Side-chain swaps in a minibinder for a TIGR03067 domain-containing protein

The target is a TIGR03067 domain-containing protein from unclassified Verrucomicrobiota.

Target sequence: MKTQFLMIAAVGQLLAACNRQAPMPKTDLDRLQGTWNLVAAFQDGKPLPADKVKQTTIVFKGDTFRFPGSAEYATSKEGTIKLDENKTPKEMDAISTEKEVMLGIYRVEENGYKVCFAPAGKPRPTEFSSTPGSGYILQSWQRQNPQ

Starting binder, the first baseline: SVEELERRGMTYDTLAELMDMIEETEDEEELERLLDYAERTAKEQPDEFPFLKVLVDYYRKKMQ

Co-folded model of the target and the binder:
């Protein structure tokens, strides 16, 4: 038995108000904002040692990223990102202050994000993986202060 | 312990703890239990934690 509740919708008067700025849907760039601690990383099929992982934090502000302190794992202490949420997998480019570009893929959630980058000059990864010889950099991050 | 991690389920926090335990353990039997857990979780949640497959493949090859 299908129970379907038909409610007569109240006819509200939608005035042709000029472009009232409705709240925009949250973007992945919005989700990425703030401070994240590295959980784990592989580069070229090899793990980053736990001591280095524990020292690694990233801060996103707008489209910029910065590694505070000694982030020996990172090839650049700061730069910018570009996201394309409409691709599968979603795409992230990391652009250093020297204009080197690493092409990557990502997924971000409220309290975690992951990313896989190719080394500069190499094609974008198509999956979240890092095997010997690939040069791929696979990272998993957690939000420093979860919501 | 691996049993405690398993009871809590895989999250970003327990992934971090798993990595610490794998790095620090000197006991091959404990390492195998940790890797077995990681492998089961990778099979159950293949899209959520792709890092687990990479992790398992690396350490099992190293143990051979």
């Amino acid at each position: 038995m299908k129970t379907q509740f038909l409610m007569i919708a109240a006819v509200g008067q939608l005035l042709a108000a000029c472009n009232r700025q409705a709240p925009m849907p949250k973007t992945d760039l919005d989700r990425l904002q703030g401070t994240w601690n590295l959980v784990a990383a592989f580069q070229d099929g090899k793990p980053l040692p736990a001591d280095k992982v524990k020292q690694t934090t990233i801060v996103f502000k707008g489209d910029t990223f910065r590694f505070p302190g000694s982030a020996e794992y990172a090839t650049s202490k700061e730069g910018t990102i570009k996201l394309d949420e409409n691709k599968t997998p979603k795409e992230m480019d990391a652009i250093s202050t020297e204009k080197e570009v690493m092409l990557g893929i990502y997924r971000v959630e409220e309290n975690g994000y992951k990313v896989c980058f190719a080394p500069a000059g190499k094609p974008r990864p198509t999956e979240f993986s890092s095997t010997p010889g690939s040069g791929y950099i696979l990272q998993s991050w957690q939000r420093q202060n979860p919501q | 312990s691996v049993e405690e991690l398993e009871r809590r389920g895989m999250t970003y926090d327990t992934l971090a703890e798993l990595m610490d335990m794998i790095e620090e353990t000197e006991d091959e039997e404990e390492l195998e239990r940790l890797l077995d857990y990681a492998e089961r979780t990778a099979k159950e949640q293949p899209d959520e934690f792709p890092f687990l497959k990479v992790l398992v493949d690396y350490y099992r090859k190293k143990m051979q």

Every structure and binding outcome here is a computed prediction, with no experimental measurement behind it.

With two swaps in the binder, phenylalanine 51 to leucine and tyrosine 59 to phenylalanine, the modelled complex seems far more loosely bound. In the baseline, Phe51 reaches from helix 4 to the target's Ala40, Ala41, Phe42 and Leu138, while Tyr59 only grazes target Pro47. That makes position 51 the likelier culprit, but the variant has no reliable pose to check, and both swaps are dropped.

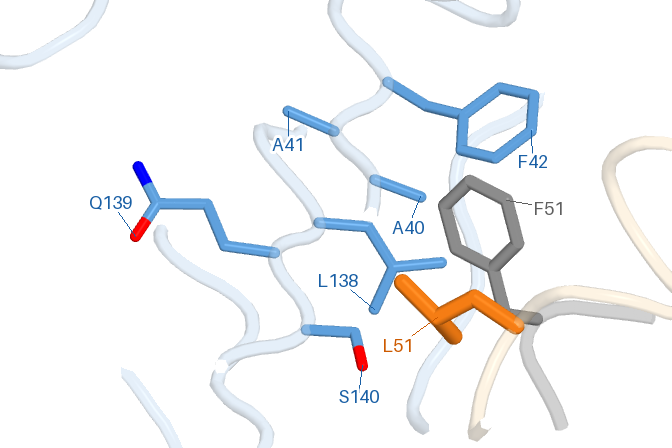
Phenylalanine 51 to leucine, with the old side chain in gray, the new one in orange, and target residues including Ala40, Phe42 and Leu138 in blue. Here and below, any dashes link polar atoms that lie close in one sampled model; some don't hold up in repeat predictions, and the text doesn't count them.

With phenylalanine 51 to tyrosine alone, predicted binding suffers. Tyrosine keeps the ring and adds only a hydroxyl, yet the binder can no longer be placed with confidence. The longer side chain may fit poorly near the target's Phe42 and Leu138, or bury its hydroxyl without a partner. The baseline stands.

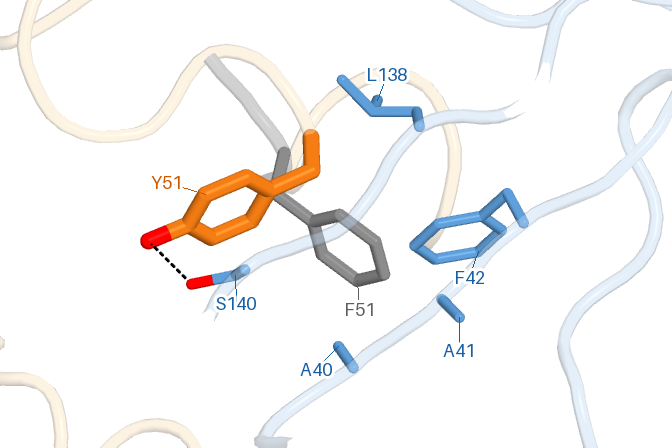
Phenylalanine 51 to tyrosine, beside the target's Ala40, Phe42, Leu138 and Ser140.

Combining tyrosine 12 to histidine with phenylalanine 51 to tyrosine is expected to lower affinity for the target. The binder's Tyr12, on helix 2, rests against target Gly112 and Gln142, a surface that histidine's smaller ring might cover less well. However, the pose is uncertain and Tyr51 is a setback by itself, so histidine's share is unknown. Neither swap is kept.

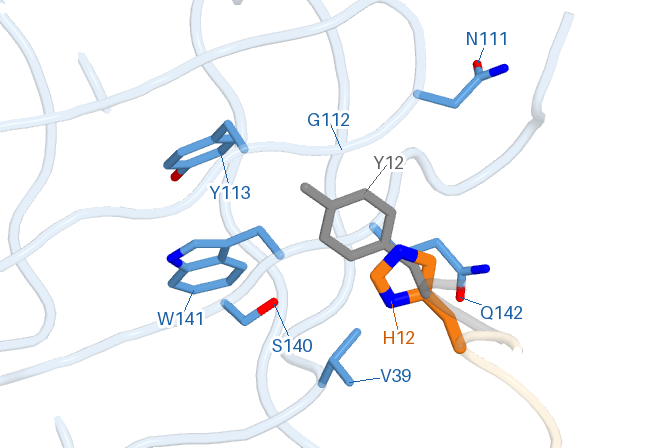
Tyrosine 12 to histidine, with the target's Val39, Gly112, Ser140 and Gln142.

Placed in the baseline together, alanine 16 to tryptophan and glutamate 23 to threonine seem strongly unfavorable to predicted binding. On helix 2, Ala16 lightly brushes the target's Val39 and Gln142, and Glu23 lies against target Ala50. Tryptophan may be too bulky for the gap that alanine occupies, though no dependable pose confirms it. The pair is discarded.

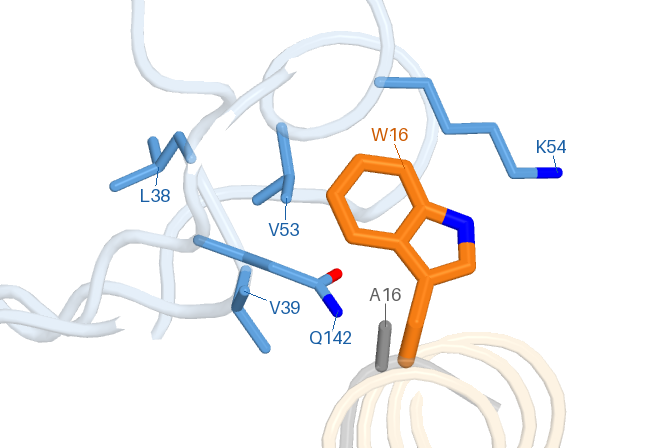
Alanine 16 to tryptophan, near the target's Val39, Lys54 and Gln142.

With proline 50 to threonine and phenylalanine 51 to arginine, the binder is expected to bind much less tightly. Pro50 normally nestles against the target's Lys114 and Phe128, so this variant replaces neighboring nonpolar contacts at once. It could also bring a positive charge near that lysine, although the new arrangement is unresolved. The baseline is unchanged.

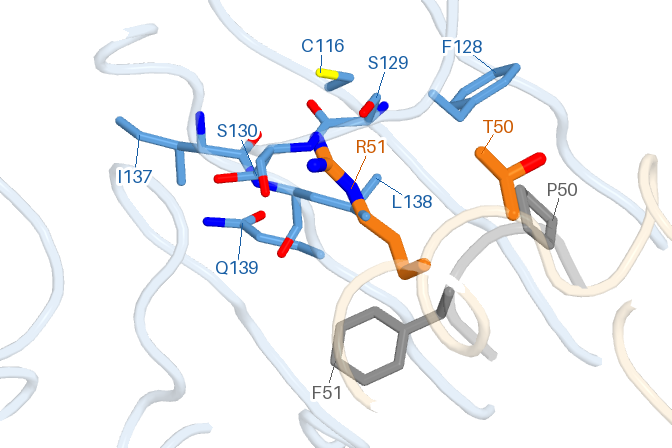
Proline 50 to threonine and phenylalanine 51 to arginine, laid onto the earlier design's pose beside the target's Phe128, Ser130 and Leu138.

When tyrosine 12 to tryptophan is paired with aspartate 47 to isoleucine, the modelled complex seems more loosely bound. The binder's Asp47 sits in a loop and makes backbone hydrogen bonds with target Arg107 and Lys114. A branched, oily side chain could reshape that loop, or tryptophan could crowd position 12. No trustworthy pose emerges to separate these ideas, and both swaps are left behind.

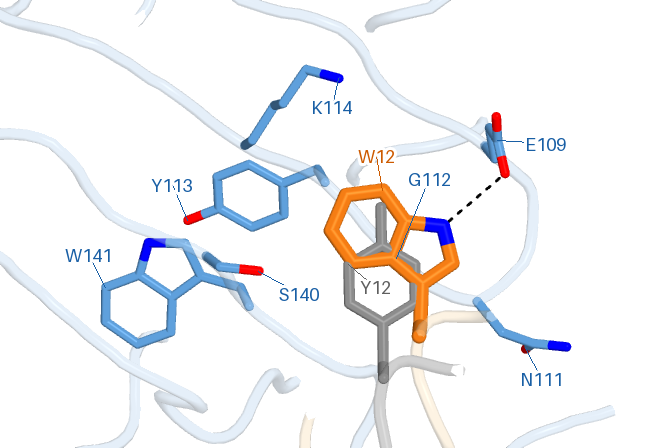
Tyrosine 12 to tryptophan, among the target's Gly112, Lys114, Ser140 and Trp141.

With valine 54 to tryptophan in the binder, predicted binding suffers. Val54 tucks against the target's Phe42 and Leu138 from helix 4. The variant's contacts cannot be assigned, but a large double ring in place of compact valine plausibly pushes the helix away. Valine stays.

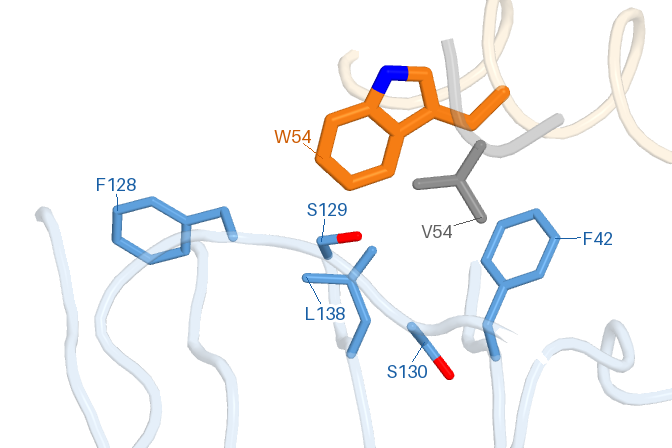
Valine 54 to tryptophan, with the target's Phe42, Phe128, Ser130 and Leu138.

Aspartate 13 to tryptophan in the binder is expected to lower affinity. Asp13, on helix 2, forms a hydrogen bond with target Gln142. Tryptophan removes the acidic group and adds considerable bulk, and with the binder's placement in doubt, this variant alone cannot say which matters. It is set aside.

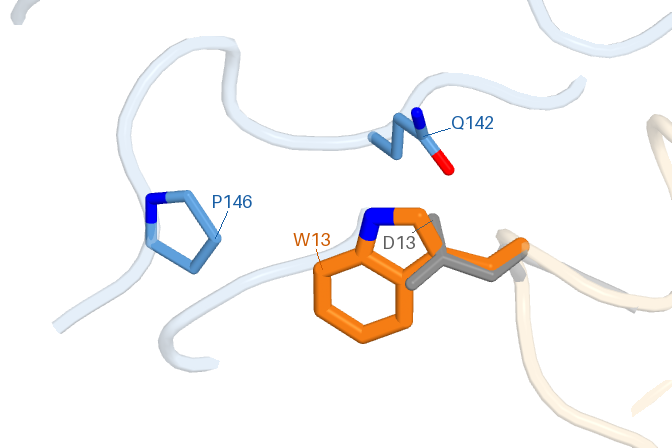
Aspartate 13 to tryptophan, next to the target's Gln142 and Pro146.

Tyrosine 12 to tryptophan and aspartate 47 to proline, placed together in the baseline, seem unfavorable to predicted binding. Proline restricts the backbone and lacks an amide hydrogen, which could disturb the loop's bonds to target Arg107 and Lys114. Yet Trp12 is common to this variant and the Ile47 one, and neither has a clear pose, so the cause stays open. Neither swap carries forward.

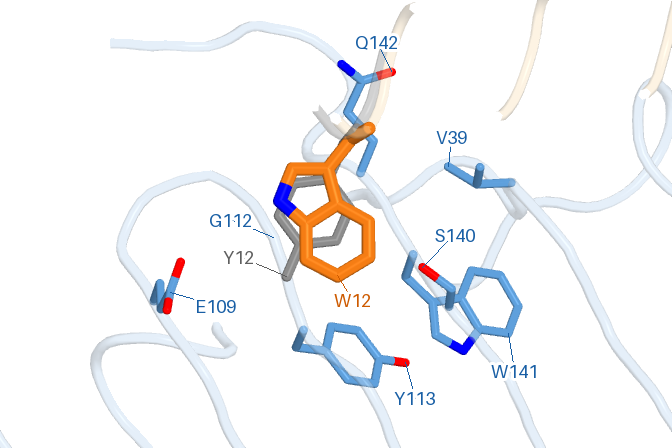
Tyrosine 12 to tryptophan, beside the target's Val39, Gly112, Trp141 and Gln142.

With aspartate 47 to threonine and leucine 55 to tyrosine, the binder is expected to bind less tightly. The first swap alters the same hydrogen-bonded loop, and the second enlarges a helix 4 residue that only skims target Phe42. Either might upset the fit, and the prediction is too uncertain to show how. The baseline holds.

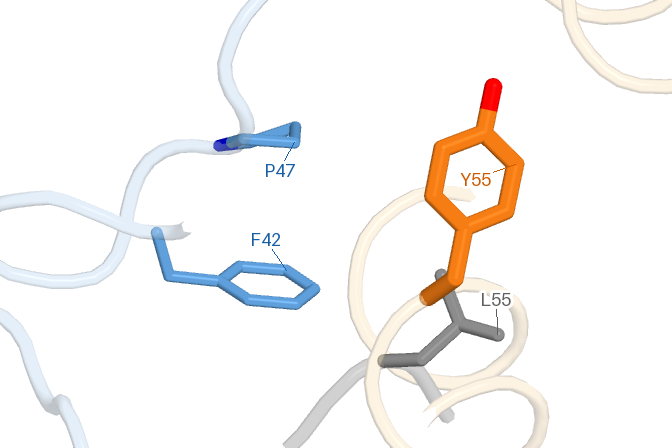
Leucine 55 to tyrosine, near the target's Phe42 and Pro47.

With aspartate 13 to lysine, the modelled complex seems about as tightly bound. The hydrogen bond to target Gln142 gives way to a glancing contact, while the binder's Tyr12 picks up packing against target Ser140. That bond therefore looks dispensable, which suggests that tryptophan's trouble here lies in its bulk or oiliness. With no clear gain, Asp13 stays.

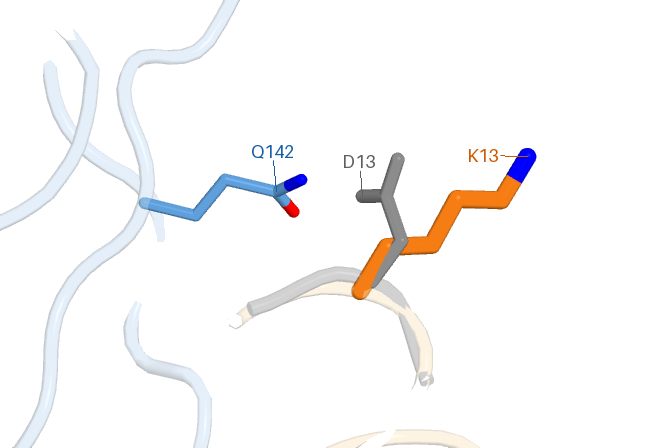
Aspartate 13 to lysine, with the target's Gln142.

For alanine 16 to serine together with glutamate 23 to lysine, predicted binding suffers. Serine adds a polar hydroxyl where alanine just reaches target Val39, and lysine reverses the charge of the binder residue that lies against target Ala50. Either could be costly, but the variant settles into no convincing arrangement that would tell. Both swaps are dropped.

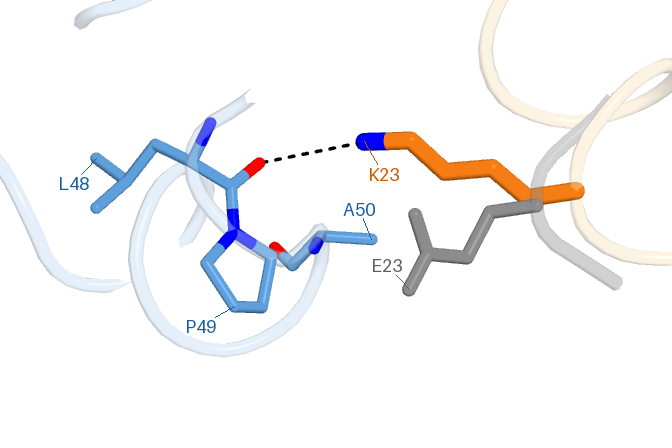
Glutamate 23 to lysine, beside the target's Leu48, Pro49 and Ala50.

Pairing aspartate 13 to histidine with tyrosine 58 to tryptophan is expected to lower affinity sharply. The binder's Tyr58, on helix 4, leans on target Phe42 and Pro47, where a wider ring may not fit. Since position 13 accepts lysine, suspicion falls more on Trp58, but neither swap is tried alone and the new pose is unreliable. The baseline remains.

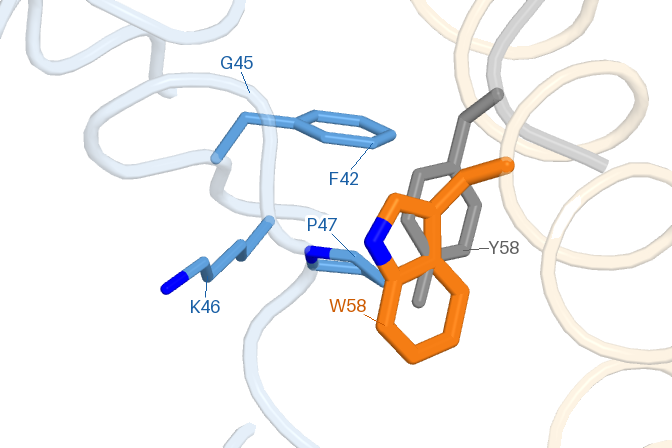
Tyrosine 58 to tryptophan, with the target's Phe42, Gly45, Lys46 and Pro47.

Phenylalanine 49 to arginine, placed in the baseline, seems strongly favorable to predicted binding. The residue's own contacts do not explain this: Phe49, in the binder's loop, hardly reaches target Lys114, and Arg49 has no consistent partner on the target.

The differences lie elsewhere. The binder's Tyr12 and Met19 gain packing on target Val39 and Phe42, respectively, and its Asp47 gains a salt bridge with target Arg107. Meanwhile, target Lys114 loses its backbone hydrogen bond with Asp47 and its packing with the binder's Pro50, and target Ala40 loses touch with the binder's Phe51. Arginine may act indirectly, by changing how the loop sits. This variant becomes the baseline.

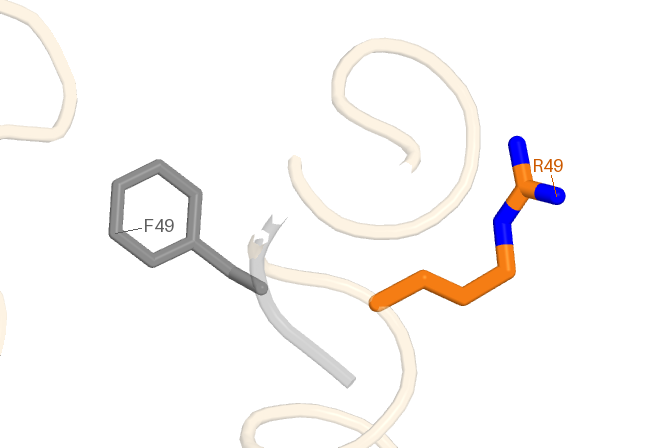
Phenylalanine 49 to arginine, with the old binder laid onto the new pose and no target residue close enough to draw.

With aspartate 13 to glutamine, the binder is expected to bind about as tightly as the Arg49 baseline. Like lysine, glutamine gives up the hydrogen bond to target Gln142 and keeps only a faint contact, another sign that this bond contributes little. Asp13 is retained.

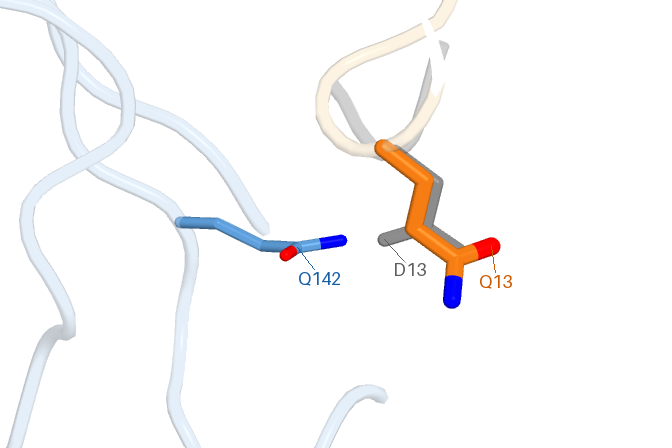
Aspartate 13 to glutamine, next to the target's Gln142.

With aspartate 20 to glutamate and phenylalanine 51 to glutamate, the modelled complex seems more tightly bound. On helix 2, Glu20 keeps the salt bridge that Asp20 makes with target Lys54 and, being one carbon longer, also reaches target Ala50. In the baseline, Phe51 lies against the target's Phe42, Lys114, Leu138, Gln139 and Ser140. Glu51 still touches Phe42, but now forms a salt bridge with Lys114 and a hydrogen bond with Ser140. The site is partly polar, and an acid can plausibly satisfy it in a way that leucine, tyrosine and arginine cannot.

Elsewhere, the binder's Pro50 regains its packing on target Lys114, and Arg49 comes close to that lysine, pairing two positive charges. The binder's Glu23 leaves target Ala50, and its Asp47 loses both the salt bridge to target Arg107 and a like-charge approach to target Glu109. Neither swap can take sole credit, and both enter the baseline.

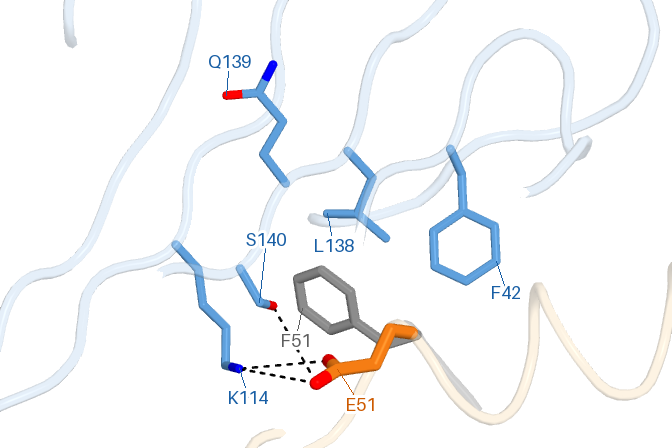
Phenylalanine 51 to glutamate, among the target's Phe42, Lys114, Leu138 and Ser140.

For arginine 49 to phenylalanine together with glutamate 51 to aspartate, predicted binding improves. The shorter Asp51 keeps the packing on target Phe42, the salt bridge with target Lys114 and the hydrogen bond with target Ser140. Restoring Phe49 replaces the positive charge near Lys114 with a light, neutral contact, and the binder's Tyr12 now both rests on that lysine and hydrogen bonds to it.

Relief of charge repulsion is a reasonable guess: arginine may help while position 51 is phenylalanine, yet become a burden once it sits near Lys114. The shorter acid could equally be responsible, since the swaps arrive together. Both are kept.

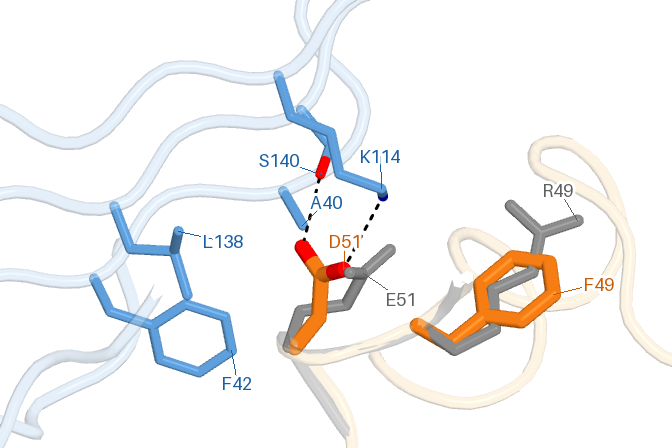
Glutamate 51 to aspartate and arginine 49 to phenylalanine, with the target's Phe42, Lys114 and Ser140.

This last variant ranks best overall. It differs from the start only at Glu20 and Asp51, has a confidently modelled interface, and is predicted to bind far more tightly.

Final binder: SVEELERRGMTYDTLAELMEMIEETEDEEELERLLDYAERTAKEQPDEFPDLKVLVDYYRKKMQ

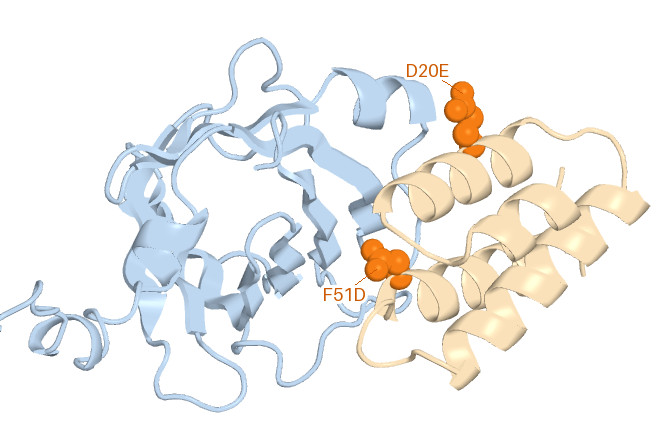
The whole final complex, with the target in pale blue, the binder in pale orange, and the changed side chains, Glu20 and Asp51, as orange spheres.

The predictions favor a binder that meets this target's lysines with acids and surrounds its Phe42 with close packing. At binder position 51, that means aspartate or glutamate facing target Lys114 and Ser140, and at position 20, an acid facing target Lys54. The best design covers target Val39 with Tyr12 and Leu15, target Phe42 with Met19, Val54 and Leu55, target Phe128 with Pro50, and target Pro47 with Tyr58. Its loop residues Asp47 and Glu48 add backbone hydrogen bonds to target Arg107 and Lys114.

Binder position 13 accepts aspartate, lysine or glutamine, while position 49 is best judged together with 51, since arginine helps alongside Phe51 but the top design pairs Phe49 with Asp51. The predictions mostly disfavor extra bulk. Tryptophan at 13 or 54 and tyrosine at 51 each weaken computed binding alone. Tryptophan at 12, 16 or 58, tyrosine at 55, leucine or arginine at 51, and replacements for Glu23, Asp47 or Pro50 appear only in weaker double variants, so they call for caution even though their separate effects are unknown.